# Reading a Minibinder's Interface with a SprT-like Protein

The surface this binder covers is built from neighbouring helices and an adjoining loop. It offers nonpolar side chains, exposed backbone and a few charges, and it belongs to a SprT-like domain-containing protein from Gammaproteobacteria. All structures and binding outcomes here are model predictions, and experiments might show something different.

Target sequence: MSAATRSPSDDQIERVRAATARWIVAAREITGATPRRLPVPEVLFDLRGRSAGQAVYAKRSRRCHIRFNAGLLAAYPDDMLAVTVPHEVAHVVVYRLYGMRAKPHGAEWKALMAAFGVDAAACHNMTTTPARRLTQYRYTCGCAEPAWLTSIRHRRAKAGTRYQCRRCRQVLVADPGEDVSS

Starting binder, 74 residues: SVEEKIKELKAHIERLKASSGEEGKRAARALKKRLAYLNDVLENGDLTPEERRELERAIAIGHLVLDVYREENQ

Here is the predicted structure of the unmutated complex.
Amino acid sequence: MSAATRSPSDDQIERVRAATARWIVAAREITGATPRRLPVPEVLFDLRGRSAGQAVYAKRSRRCHIRFNAGLLAAYPDDMLAVTVPHEVAHVVVYRLYGMRAKPHGAEWKALMAAFGVDAAACHNMTTTPARRLTQYRYTCGCAEPAWLTSIRHRRAKAGTRYQCRRCRQVLVADPGEDVSS
Amino acid sequence: SVEEKIKELKAHIERLKASSGEEGKRAARALKKRLAYLNDVLENGDLTPEERRELERAIAIGHLVLDVYREENQ
Repeated sequence: MSAATRSPSDDQIERVRAATARWIVAAREITGATPRRLPVPEVLFDLRGRSAGQAVYAKRSRRCHIRFNAGLLAAYPDDMLAVTVPHEVAHVVVYRLYGMRAKPHGAEWKALMAAFGVDAAACHNMTTTPARRLTQYRYTCGCAEPAWLTSIRHRRAKAGTRYQCRRCRQVLVADPGEDVSS
Repeated sequence: SVEEKIKELKAHIERLKASSGEEGKRAARALKKRLAYLNDVLENGDLTPEERRELERAIAIGHLVLDVYREENQ
């Protein structure tokens, strides 16, 4: 899959970060929520496979982050900016306001997408990926961006398994201030 | 007339977002009453499918705004 092996430019990455922030600001304006209630989430580019984006929720800390697919960003930057970014931002907003009470693609999510002016049918090349609630754990290695490990990998890391950052090859260390658990 | 109903709902929403204290409480009650009326319009009104979708979306935003207000003022 050629899209899975491409790397996005720094400009493409920065545009996604800026768009994420802008959509959060728009959501604050729509709902009346404060920046404390709706902070800008961390944004990572470590998602692989066929999914364009994924909202990840930390149950205890109430933190959220978004994973974007780097290969798909490189291949389809306009679709990523126009559809995927507001799609994932809407999931983060609904979670921050309602927690687990709201359905992922329920009335609240749909209302936000409509208020954003985003038509779900506009970008056919991006796979429609259900927002998956995944518990992940924040790890660091010295790179500007953190790594996120699944529950399985996190348990193995606690038991002594060492995982390396794909970018710098240093061993990932659990973020001591982050308790992201299911 | 669905356009007018949505415009009026948006005005209630903006009033609540701009309000605090006793004015905020009055604006919240007004928005809640307006939402109840519009839900009745959804159930009993003679709406086209597009008018129904537009009104449903506007009502959902109204509920989001009311929910945010109530949580910040408890």

The binder's third helix supplies most of the initial contacts, with its first helix reaching in from the side. Each candidate makes one swap in the best design so far and is compared with that design.

## The middle of helix 3 and the contact from helix 1

For the Leu64Phe variant, the interface is predicted to bind worse. The binder's Leu64, midway along helix 3, rests against target Tyr98, Glu108 and Leu112. With phenylalanine, no reliable bound arrangement emerges. A rigid ring may fit poorly where a smaller aliphatic side chain sits comfortably.

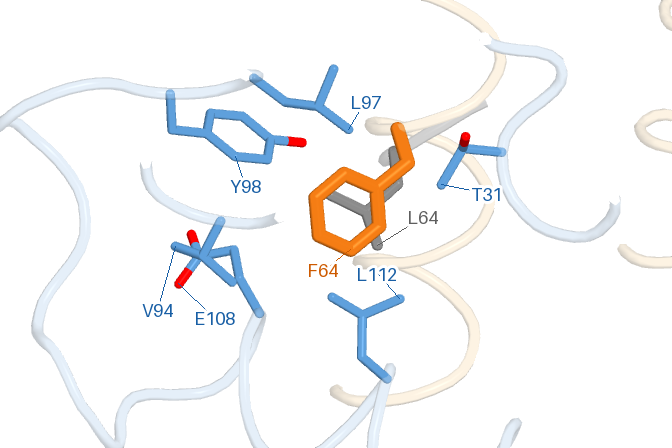
Leu64Phe near target Tyr98, Glu108 and Leu112, with the old side chain gray, the new one orange and target residues blue. These views use one predicted model apiece and draw its polar contacts as dashes; a bond that most other predictions lack is treated as absent in the text.

My read on Lys17Gln is a probable large loss in predicted affinity. From binder helix 1, Lys17 hydrogen-bonds to the backbone of target Glu29 and lies against Gly32. The glutamine variant has no dependable placement on the target. Glutamine can donate hydrogen bonds too, so lysine's extra reach or positive charge may be what matters.

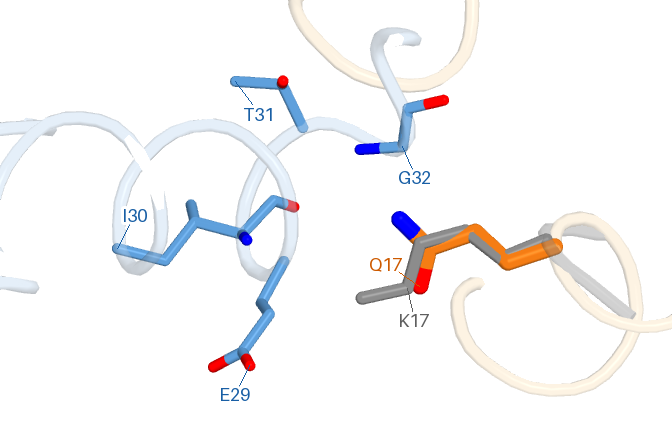
Lys17Gln, laid onto the earlier pose, beside target Glu29 and Gly32.

The Leu64Tyr variant's affinity is estimated to be far lower than that of the best design so far, still the starting binder. Leucine's contacts with target Tyr98, Glu108 and Leu112 again give way to an uncertain pose. Tyrosine brings a ring plus a hydroxyl that needs a partner, and both may be hard to accommodate.

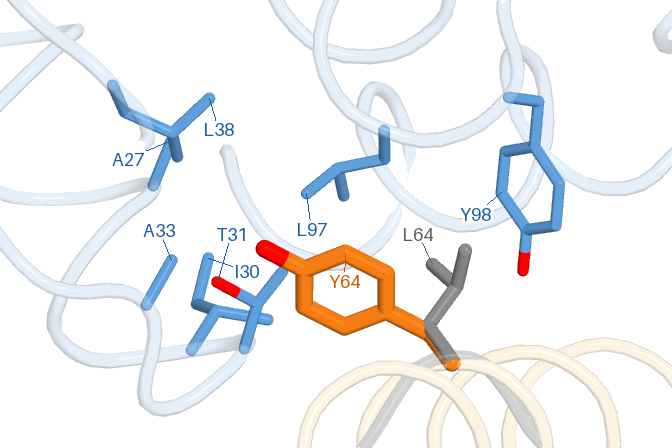
Leu64Tyr, laid onto the earlier pose, near target Thr31, Leu97 and Tyr98.

## The end of helix 3 and the target's loop

Should Glu72Ile be made, recognition of the target is expected to deteriorate. Near the end of binder helix 3, Glu72 only grazes target Gly32, Ala33, Thr34 and Arg37. The isoleucine variant cannot be placed with confidence. Exposed loop backbone is probably a poor neighbour for a purely hydrocarbon side chain.

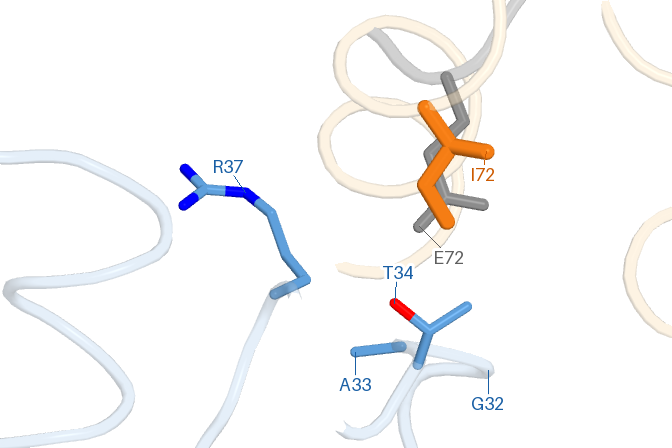
Glu72Ile beside target Gly32, Ala33, Thr34 and Arg37.

With Glu72Gln introduced, predicted affinity rises sharply. Where glutamate merely skims the loop, glutamine hydrogen-bonds to the backbone of target Gly32 and Thr34 and settles against Ala33. The likely explanation is that an amide can donate hydrogen bonds as well as accept them, whereas charged glutamate only accepts and isoleucine does neither. Gln72 is carried forward.

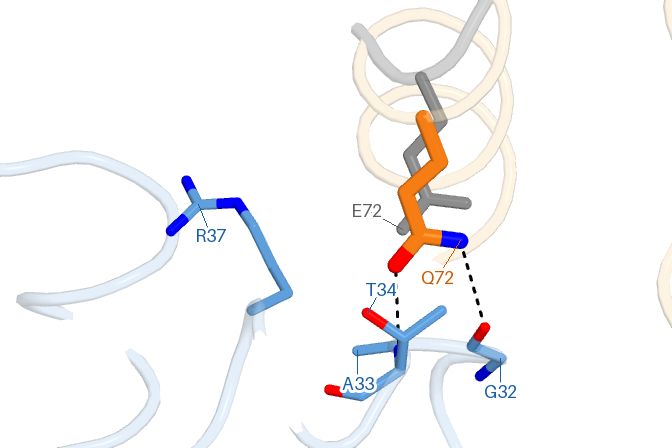
Glu72Gln beside target Gly32, Ala33 and Thr34.

The Val68Leu mutant is predicted to bind far less avidly than the best design so far. The binder's Val68, one turn before Gln72, nestles against target Ala33 and Leu97. Leucine leaves the complex without a trustworthy pose. It is just as nonpolar as valine but reaches farther, which suggests that space here is tight.

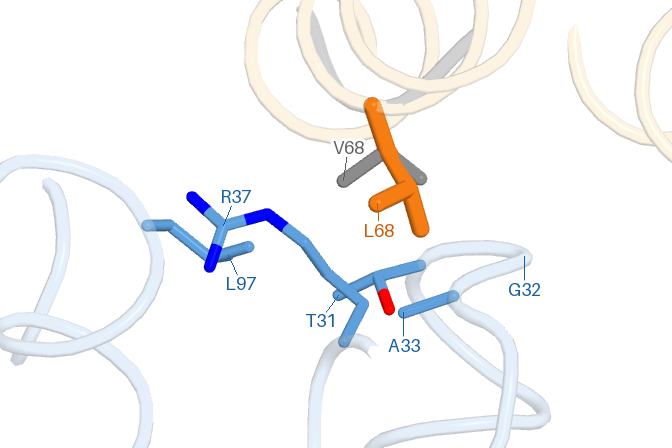
Val68Leu, laid onto the earlier pose, near target Ala33 and Leu97.

## Around the margins

For the His12Phe variant, modelled binding is essentially no different. Position 12 lies in binder helix 1, and neither side chain keeps steady contact with the target. Elsewhere, the binder's Gln72 loses its packing against target Ala33, with no evident cost. His12 stays.

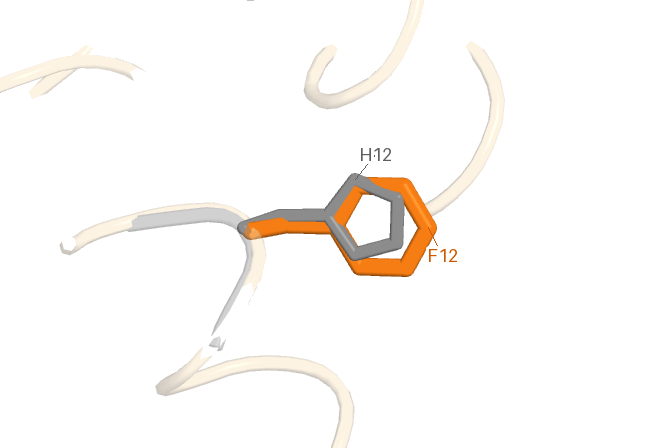
His12Phe, with no target residue close enough to be drawn.

On His63Lys, I read the prediction as probably no real difference in affinity. Histidine and lysine both just brush target Tyr98 from binder helix 3. The added positive charge appears to find no partner, and the swap is not kept.

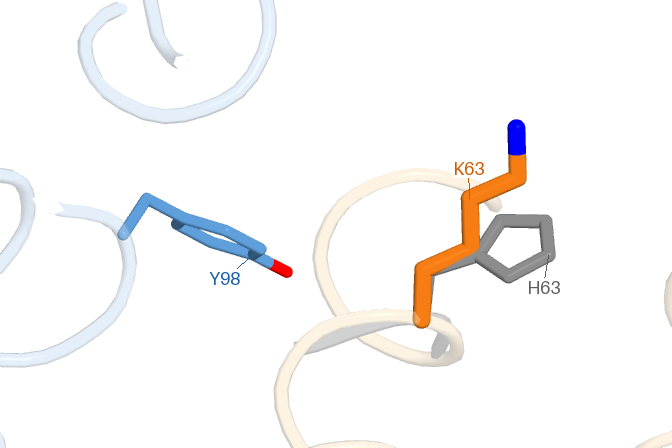
His63Lys near target Tyr98.

## Where helix 1 meets the target's backbone

The Lys17Leu variant's affinity is estimated to be much lower than that of the best design so far. In that design, the binder's Lys17 hydrogen-bonds to the backbone of both Glu29 and Ile30 on the target, while touching Gly32. Leucine yields no convincing complex. These target residues lie at the end of a helix, where free carbonyls typically welcome a positively charged donor, and leucine has nothing of the kind to offer.

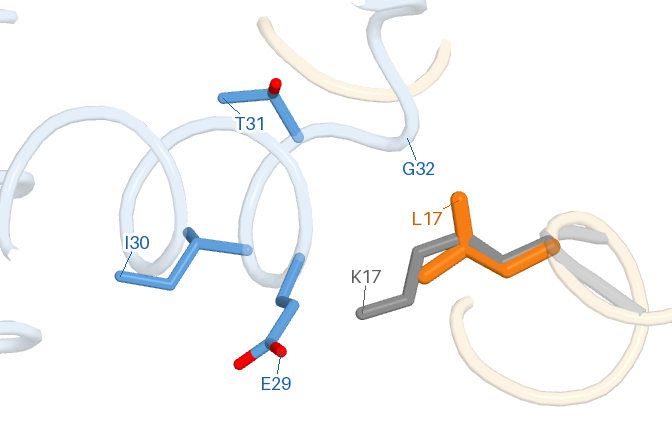
Lys17Leu, laid onto the earlier pose, beside target Glu29, Ile30 and Gly32.

If Lys17Pro is made, recognition is expected to deteriorate badly. The pose becomes uncertain here too. Proline cannot reproduce lysine's bonds to the target backbone and may also distort binder helix 1, although the glutamine and leucine results suggest that losing lysine is explanation enough.

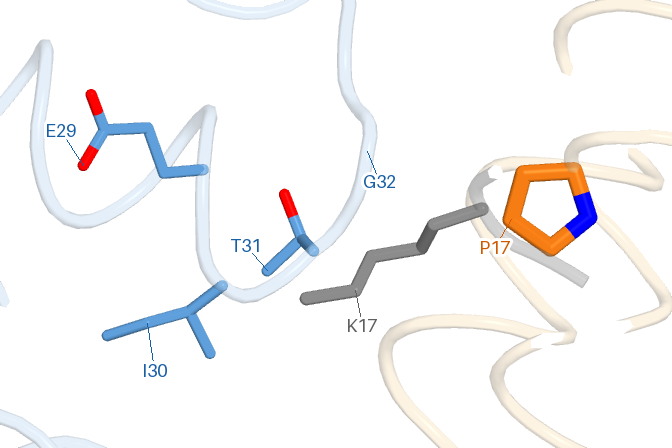
Lys17Pro beside target Glu29, Ile30 and Gly32.

## Along the face of helix 3

With Val68Phe introduced, computed affinity falls steeply. The ring keeps valine's contacts with target Ala33 and Leu97 and adds Arg37 and Tyr98. However, the binder's Gln72 loses its hydrogen bond to the backbone of target Gly32. As with leucine, extra bulk seems to be the trouble, perhaps because it nudges the helix off the loop. Touching more residues does not guarantee a better fit.

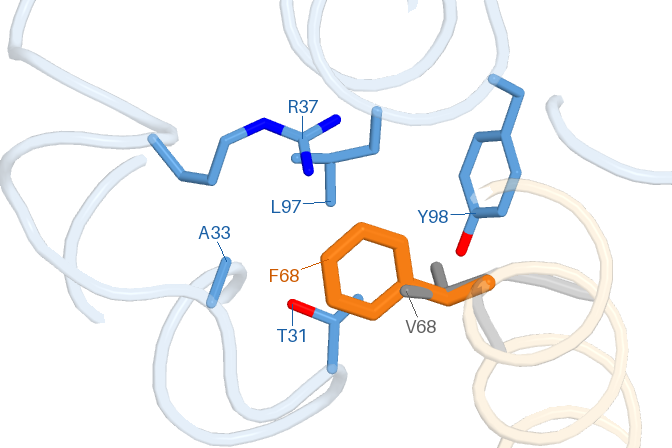
Val68Phe, with the old binder laid onto the new pose, near target Ala33, Arg37, Leu97 and Tyr98.

The Ala60Thr mutant is expected to bind more avidly than the best design so far. Earlier in binder helix 3, Ala60 touches target Ala107. Threonine instead lies against Glu108 and Ala111, while the binder's Leu64 gives up its own contact with Glu108. A slightly larger side chain plausibly fills spare room along this target helix. No hydrogen bond appears, so packing is the likelier benefit. Thr60 joins Gln72 in the design.

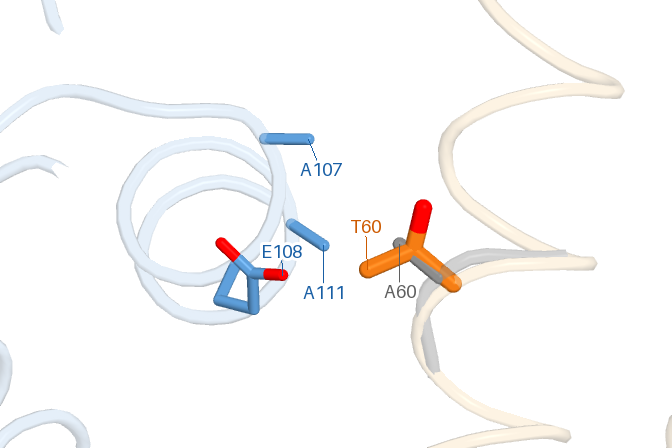
Ala60Thr beside target Ala107, Glu108 and Ala111.

For the His63Asn variant, the interface is predicted to bind about as before. Asparagine, like histidine and lysine, makes only glancing contact with target Tyr98. This binder position seems to contribute little, and histidine remains.

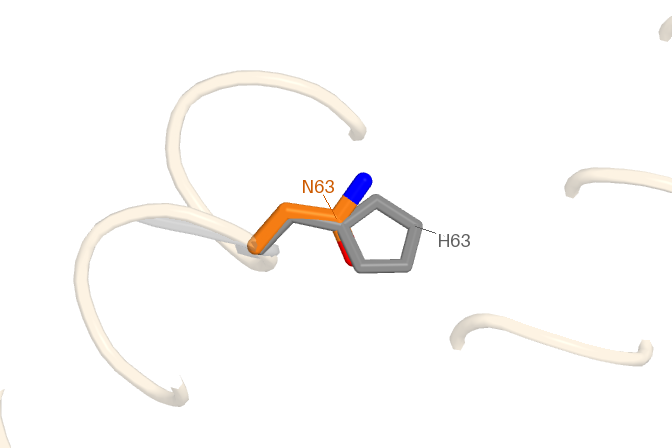
His63Asn, with no target residue close enough to be drawn.

My reading of the prediction for Glu71Tyr is probably a large loss in affinity. Near the end of binder helix 3, Glu71 lies against target Arg37 and forms a salt bridge with it. The tyrosine variant finds no well-defined pose. Although aromatic rings can stack with arginine, that apparently does not replace the charge pair here.

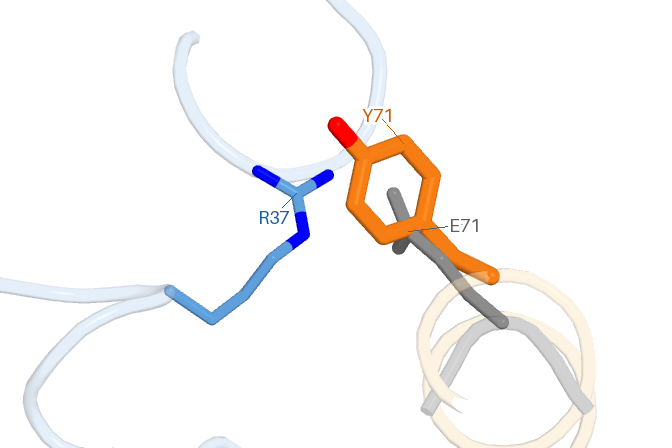
Glu71Tyr beside target Arg37.

The Leu64Ile variant's affinity is estimated to be higher than that of the best design so far. In that design, the binder's Leu64 contacts target Tyr98 and Leu112. Isoleucine keeps Tyr98, leaves Leu112, and picks up Thr31 and Glu108. The two side chains are isomers, so shape is the likely cause: branching nearer the backbone lets isoleucine span the target's helices without the bulk of the rings tried earlier. Ile64 is retained.

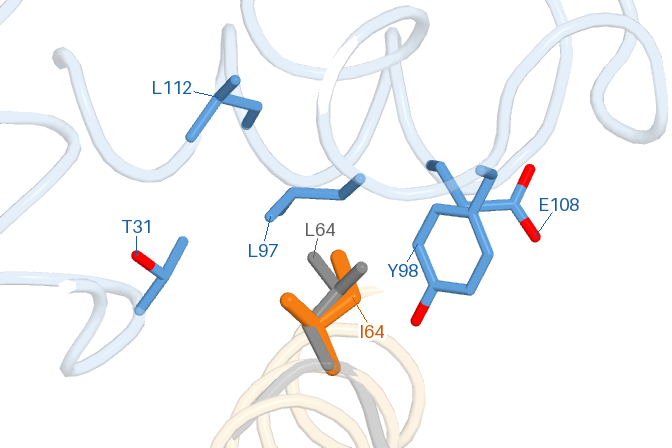
Leu64Ile among target Thr31, Tyr98, Glu108 and Leu112.

## The target's helix-to-loop junction

Should Lys17Gly be made, predicted recognition deteriorates greatly. The binder's Lys17 is bonded to the backbone of target Glu29 and rests on Gly32; with glycine, no credible pose remains. Glycine may loosen helix 1, but what it shares with every other replacement here is the absence of a long, positively charged donor.

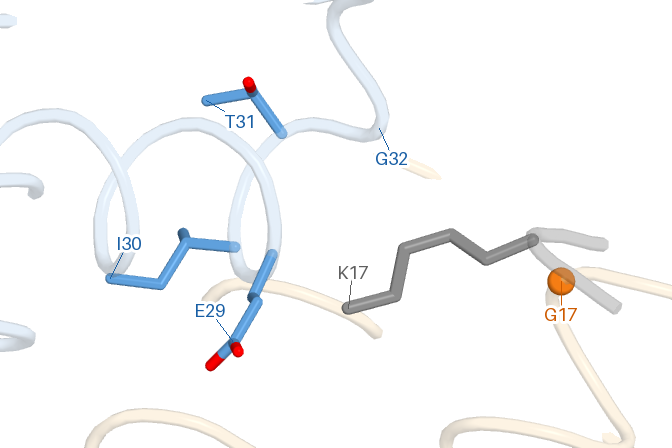
Lys17Gly beside target Glu29 and Gly32.

## What this surface asks of a binder

The best design overall is Ala60Thr + Leu64Ile + Glu72Gln. It has a confidently modelled interface and is predicted to bind far better than the starting binder.

Final binder: SVEEKIKELKAHIERLKASSGEEGKRAARALKKRLAYLNDVLENGDLTPEERRELERAITIGHIVLDVYREQNQ

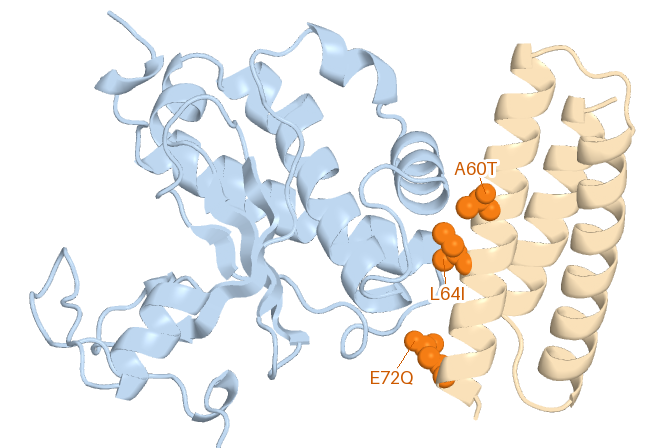
The whole final complex, target pale blue and binder pale orange, with the side chains that differ from the start as orange spheres.

The predictions favor compact side chains along binder helix 3: threonine at 60 against target Ala107, Glu108 and Ala111; isoleucine at 64 against Thr31, Tyr98 and Glu108; and valine at 68 against Ala33 and Leu97. The binder's Arg57, Ile61 and Val65 add packing, and its Asp67 hydrogen-bonds to target Tyr98, though none of these four is tested by a swap.

Around that core, the predictions favor specific polar partners: lysine at binder position 17 for the backbone of target Glu29, glutamate at 71 for target Arg37, and glutamine at 72 for the backbone of target Gly32 and Thr34. Binder positions 12 and 63 appear indifferent to the swaps tried. The changes to avoid, on these predictions, are aromatic rings at 64, larger side chains at 68, replacing Lys17, removing the charge at 71, and a hydrocarbon side chain at 72.